Student: What is the most distinctive residue at this site?

Tutor: Arguably a methionine on a target helix, just beyond a loop with two consecutive prolines. It belongs to a DUF2249 domain-containing protein from Duganella. All structures and binding outcomes here come from calculation, and none is measured.

Student: The target sequence is: MNSALAPGASSRLLDVGGLEPPEPMVRILEALDTLAPPERLRVLIDREPVPLYRILLRNGYQYHSAVTDEQRYQVTIWLADGA

The starting design, an 83-residue minibinder facing the target with three strands, is: SNNIDVYLFMFPHKGKYVLVVFIVVRKPNGRLEPDVFVIGTSDDLKKLRKALEKFIENIDDSDDGKYIKEELREQMEEVFEDQ

Computed backbone of the complex, before any changes:
Amino acid sequence: MNSALAPGASSRLLDVGGLEPPEPMVRILEALDTLAPPERLRVLIDREPVPLYRILLRNGYQYHSAVTDEQRYQVTIWLADGA
Amino acid sequence: SNNIDVYLFMFPHKGKYVLVVFIVVRKPNGRLEPDVFVIGTSDDLKKLRKALEKFIENIDDSDDGKYIKEELREQMEEVFEDQ
Repeated sequence: MNSALAPGASSRLLDVGGLEPPEPMVRILEALDTLAPPERLRVLIDREPVPLYRILLRNGYQYHSAVTDEQRYQVTIWLADGA
Repeated sequence: SNNIDVYLFMFPHKGKYVLVVFIVVRKPNGRLEPDVFVIGTSDDLKKLRKALEKFIENIDDSDDGKYIKEELREQMEEVFEDQ
């Protein structure tokens, strides 16, 4: 069982809260360079990074976005199969 | 060219907008190399549009430069039409 929703999946946390635009996006894109299956990247960010989603899908990534209890977003990112 | 993606994003921040150009180069090994250009930060959309027009004018006339300029002009019309 290997999904962003499963407990215990290998993941790396990237907290970009409090950073000024566009720095959160820059940090996320740089982190993608070292992301490889089965690792997932968990991003904590102050607002939903809607512009990121098109970049992810175009380049073979998938993601899951959820609002946290503190009205921040957690976006989990992984490479789709065969990337 | 086919390995260059251009994104024009406007981020609302503290009562202003931050206008940013992302130029993402896709390498043969699948890695993404982003270049990020902050065009300006302002609450005046006409000022931001003028700054972007100047940025576009300074892009060289190589084949890649022509492609980037055309993409930015298309996206500029989309970004500034919804004000």

With that as the baseline, what does the binder mutation R26W do?

Tutor: Predicted affinity falls sharply. Arg26, on the binder's second strand, hydrogen-bonds to the target's Asn59 despite the like charge of nearby Arg58. Tryptophan removes that repulsion but yields no reliable pose, so its bulk may not fit.

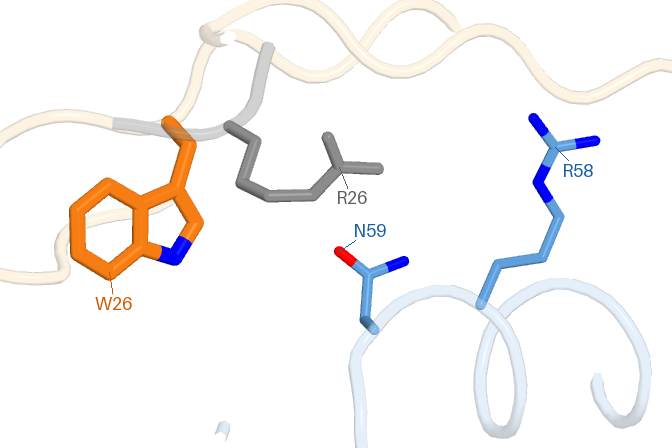
R26W near Arg58 and Asn59, with the old side chain gray, the new one orange and target residues blue. These views use one predicted model apiece and draw its polar contacts as dashes; the text goes by what most predictions agree on, which may be fewer bonds.

Student: What about H13M, on the first strand?

Tutor: It is predicted to bind far worse. His13 rests against the target's Glu20 and Pro21. The methionine meets target Leu32, Ile55, Asn59 and Tyr61 instead, because the whole binder sits differently.

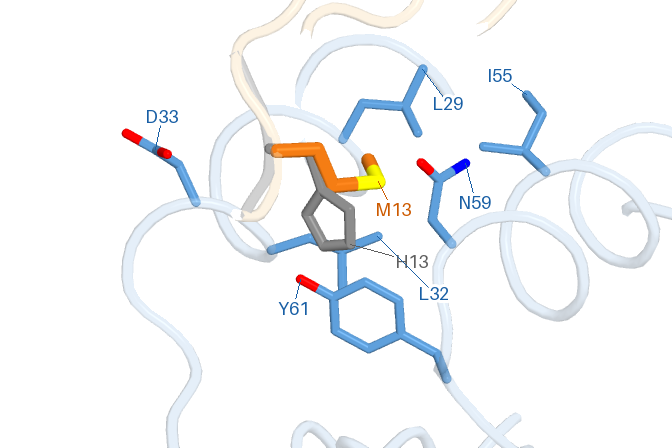
H13M near target Leu32, Ile55, Asn59 and Tyr61, with the old binder laid onto the new pose.

Student: And Y7F, on the same strand?

Tutor: The calculation strongly disfavors it. Without the hydroxyl, the ring still lies against the target's Arg54 and Ile55. Binder Asp5 gains a hydrogen bond to Asn59, but binder Phe9 loses Met25 and Ile55, suggesting that the strand settles differently.

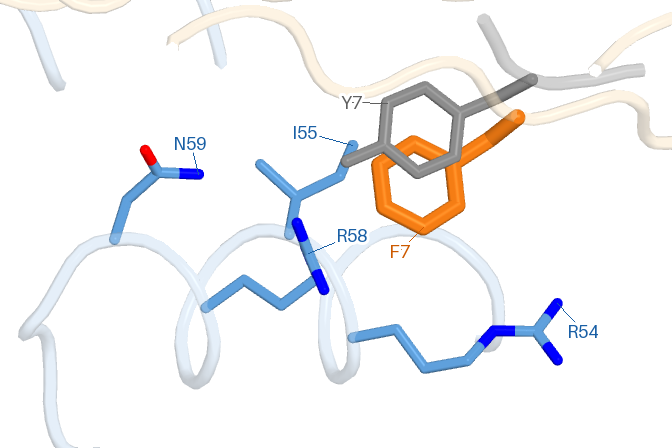
Y7F beside target Arg54, Ile55, Arg58 and Asn59.

Student: How does L32F fare?

Tutor: Predicted binding is much weaker. The binder's Leu32, on the third strand, touches the target's Asn59. With phenylalanine no dependable pose emerges, perhaps because a rigid ring is hard to accommodate.

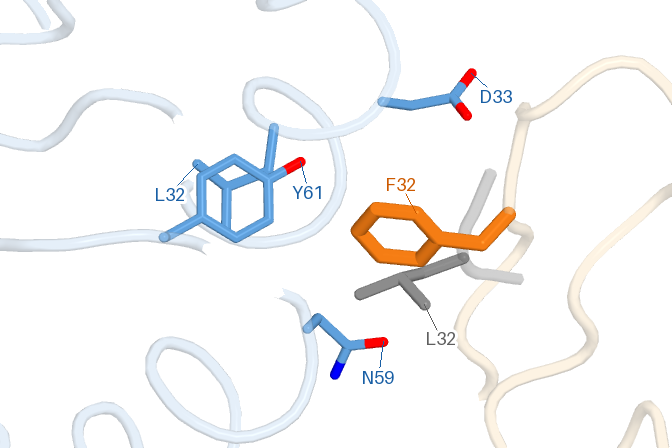
L32F near target Leu32, Asp33, Asn59 and Tyr61.

Student: What happens with Y7L?

Tutor: Predicted affinity drops steeply. Leucine keeps the target's Ile55 but trades Arg54 for Pro51. Although Asp5 gains the bond to Asn59, the binder's Phe9, Phe11 and His13 lose Ile55, Met25 and Glu20 respectively, so the cost seems spread along the strand.

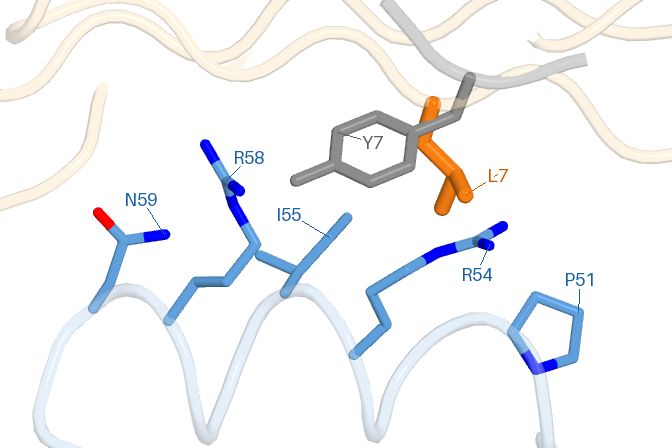
Y7L among target Pro51, Arg54 and Ile55.

Student: And F11N?

Tutor: That is heavily disfavored by the calculation. Phe11, on the first strand, covers the target's Pro21 and Met25, whereas asparagine only grazes Pro21 and Arg47. Binder Phe22 picks up Val26, but a small polar group is probably poor cover for this nonpolar patch.

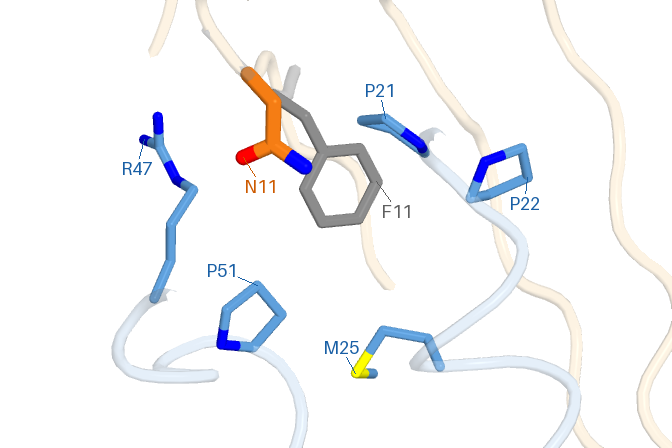
F11N near target Pro21, Met25 and Arg47.

Student: What does Y7A do?

Tutor: It is predicted to bind worse. Alanine gives up tyrosine's packing and merely brushes the target's Met25, Pro51 and Ile55. Binder Asp5 bonds to Asn59 and Glu71 pairs with Arg54, but Phe9 loses Ile55 and Phe11 loses Met25.

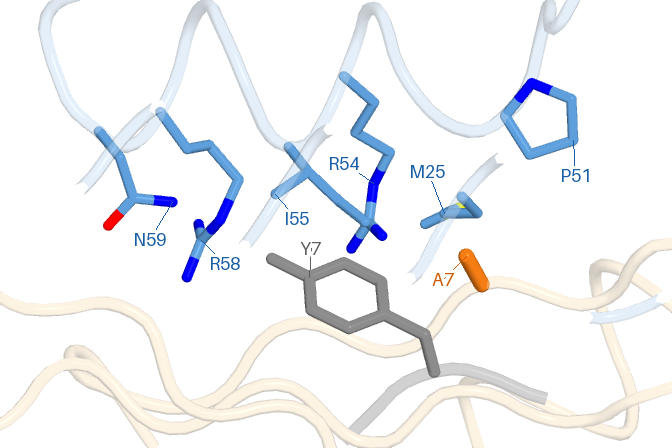
Y7A near target Met25, Pro51, Arg54 and Ile55.

Student: What about F9V?

Tutor: Predicted affinity rises, and this becomes the baseline. Phe9, on the first strand, touches the target's Met25, Pro51 and Ile55, while valine keeps only Pro51. Binder Tyr7 also loses Arg54, and Phe22 loses Pro22. These losses don't explain the gain, though valine suits strands and may relieve crowding.

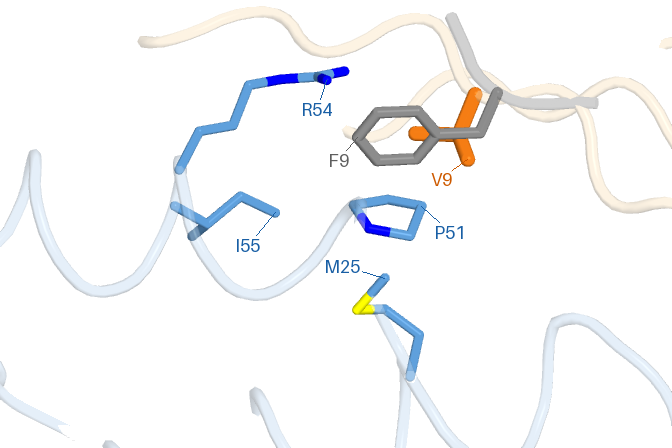
F9V beside target Met25, Pro51 and Ile55.

Student: With Val9 in place, how is L32T?

Tutor: The calculation disfavors it severely. Leucine's contact with the target's Asn59 gives way to no trustworthy pose at all. Threonine may be too short or too polar here.

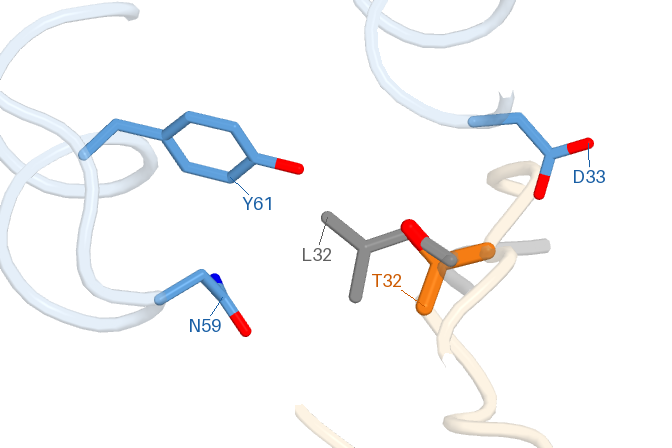
L32T laid onto the earlier design's pose, near target Asp33, Asn59 and Tyr61.

Student: And D5S, on the first strand?

Tutor: It is predicted to bind better and joins Val9 in the baseline. Aspartate's salt bridge to the target's Arg58 disappears, and serine scarcely reaches Arg58 or Asn59. Binder Arg26 loses its bond to Asn59, while binder Leu32 gains a backbone hydrogen bond to Asp33. That rearrangement may matter more than the charge pair.

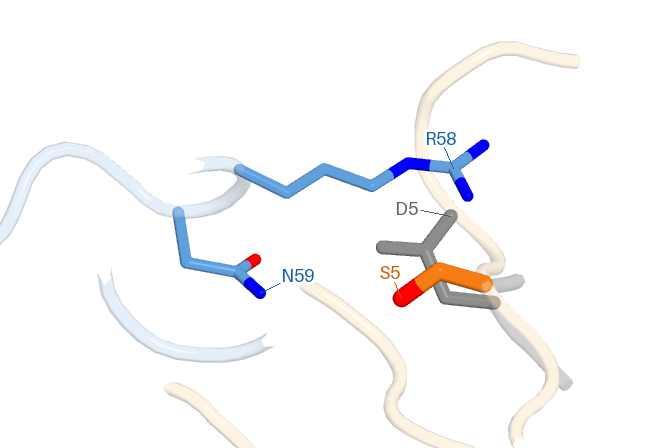
D5S beside target Arg58 and Asn59.

Student: What does Y7F do on this baseline?

Tutor: Predicted affinity is about unchanged, so tyrosine stays. Either ring lies against the target's Arg54, Ile55 and Arg58. The earlier penalty evidently depends on the surrounding binder residues.

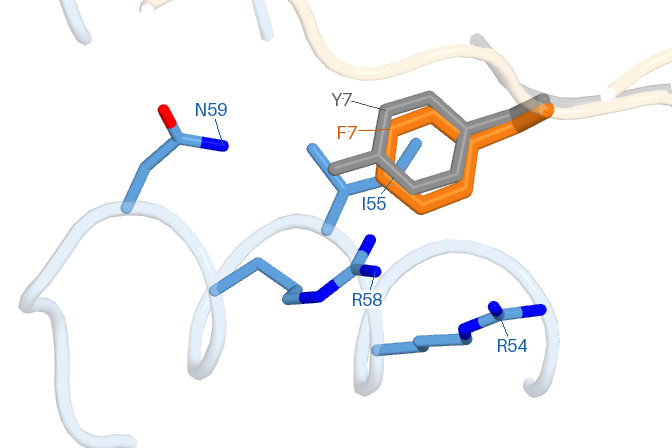
Y7F against target Arg54, Ile55 and Arg58.

Student: How about L32M?

Tutor: The calculation disfavors it. Methionine retains leucine's contacts with the target's Asn59 and Tyr61 and the backbone bond to Asp33, and adds the target's own Leu32. The contacts don't explain the decline, though a more flexible chain may cost more to hold still.

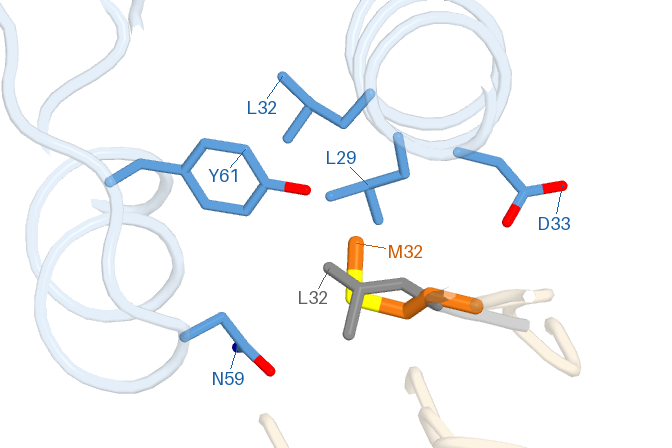
L32M among target Leu32, Asp33, Asn59 and Tyr61.

Student: And V18L, on the second strand?

Tutor: It is predicted to bind much worse. Valine hardly touches the target's Pro21, while leucine presses on Pro21 and Pro22. Binder His13 gains a hydrogen bond to Glu20, but Phe11 loses Met25 and Val38 loses Pro22. The extra bulk may displace those neighbors.

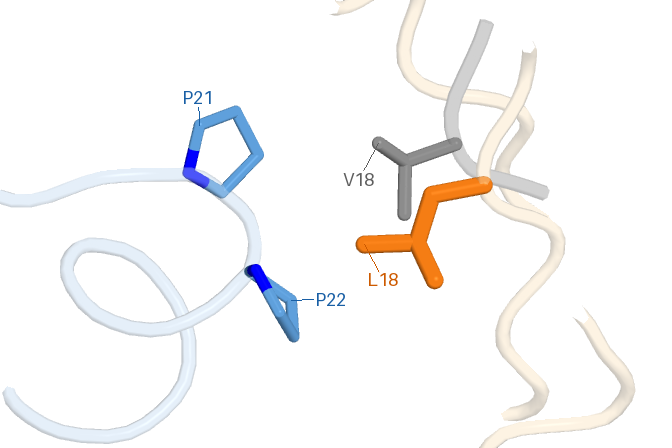
V18L beside target Pro21 and Pro22.

Student: What about S5N?

Tutor: Predicted affinity falls. Like serine, asparagine only skims the target's Arg58 and Asn59, but binder Leu32 loses its backbone bond to Asp33. That bond is also absent with aspartate, so serine's small size may help it form.

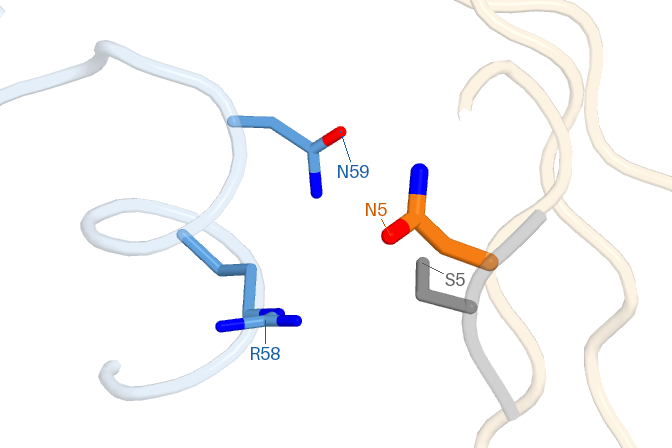
S5N near target Arg58 and Asn59.

Student: And Y7D?

Tutor: The calculation rates it about level with the baseline, which keeps tyrosine. Aspartate still touches the target's Ile55 and replaces ring packing on Arg54 and Arg58 with salt bridges. Binder Val6 gains a backbone bond to Arg58 and Phe22 reaches Ile55, while Arg31 loses its packing on Asp33. The changes appear to cancel.

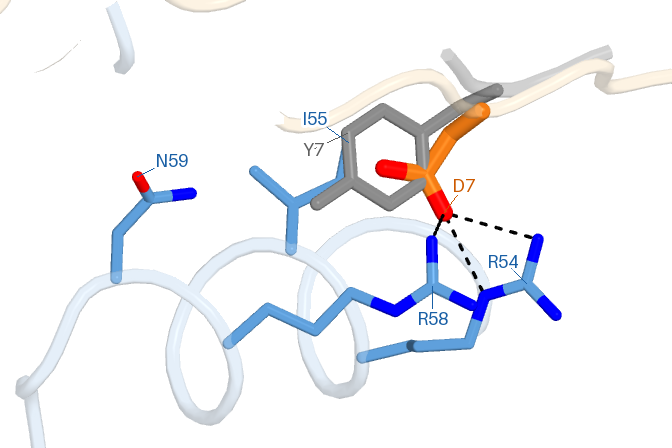
Y7D beside target Arg54, Ile55 and Arg58.

Student: What does F22Y do?

Tutor: Predicted binding weakens greatly. On the second strand, either ring contacts the target's Met25 and Leu29, but binder Leu32 loses its backbone bond to Asp33. The hydroxyl is probably ill suited to such greasy surroundings.

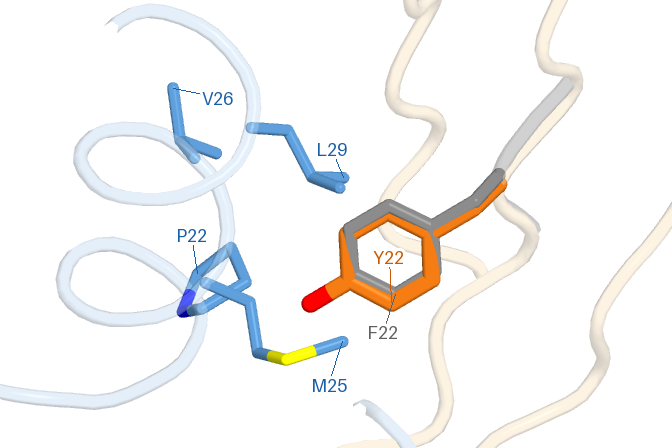
F22Y against target Met25 and Leu29.

Student: How does R31M fare, on the third strand?

Tutor: It is predicted to bind worse. Both side chains lie against the target's Asp33, so packing doesn't account for it. Arginine's positive charge, which forms a salt bridge there in the starting design, plausibly suits that acid better.

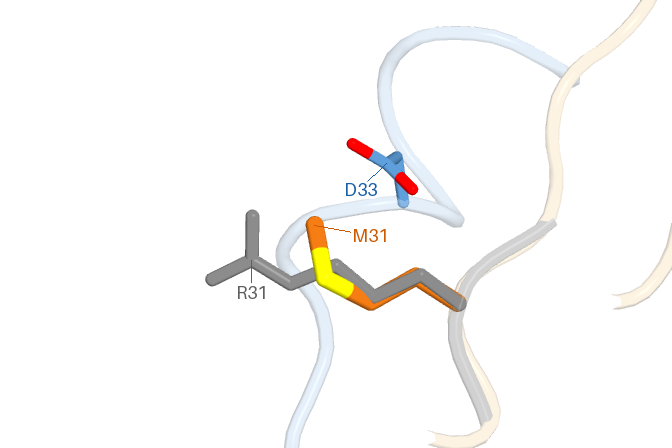
R31M beside target Asp33.

Student: And P34L?

Tutor: The calculation favors it, and it is carried forward. Pro34, on the third strand, touches the target's Leu29, and leucine reaches both Leu29 and Val26, although binder Leu32 loses Asn59. Wider nonpolar coverage probably helps, and removing proline may also suit the strand.

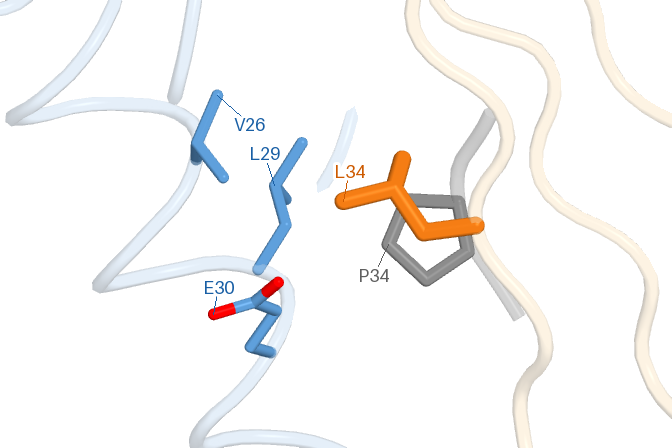
P34L against target Val26 and Leu29.

Student: Which design is best overall?

Tutor: The one combining F9V, D5S and P34L. It is predicted to bind far better than the start, with a confidently modelled interface. Its sequence is: SNNISVYLVMFPHKGKYVLVVFIVVRKPNGRLELDVFVIGTSDDLKKLRKALEKFIENIDDSDDGKYIKEELREQMEEVFEDQ

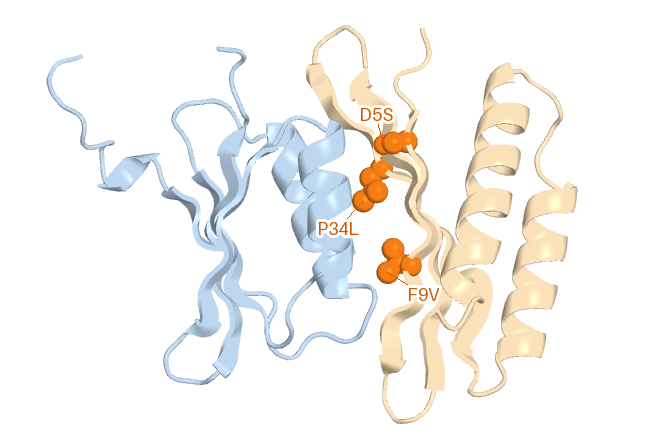
The final complex, with the target pale blue, the binder pale orange and side chains differing from the start as orange spheres.

Student: So what does this target want from a binder?

Tutor: The predictions favor nonpolar cover for the target's Pro21, Pro22, Met25, Val26 and Leu29. The binder supplies it with phenylalanines at 11 and 22, leucine at 34 and valines at 20, 36 and 38. They also favor compact residues nearby: valine at 9 facing Pro51, valine at 18, and serine at 5.

At one edge, binder His13 and Lys14 meet Glu20, and Pro12's backbone bonds to Arg47. At the other, binder Arg31 pairs with Asp33, Leu32 lies against Tyr61 and bonds to Asp33 through its backbone, and Arg26 bonds to Asn59's backbone. Position 7 accepts tyrosine, phenylalanine or aspartate with Val9 and Ser5 present, but prefers tyrosine in the starting design.

The calculations argue against the polar substitutions tried at 11 and 22, extra bulk at 18 or 26, methionine at 13 or 31, and each tested replacement for binder Leu32. An added contact or salt bridge is no guarantee of higher predicted affinity, so check what happens to its neighbors.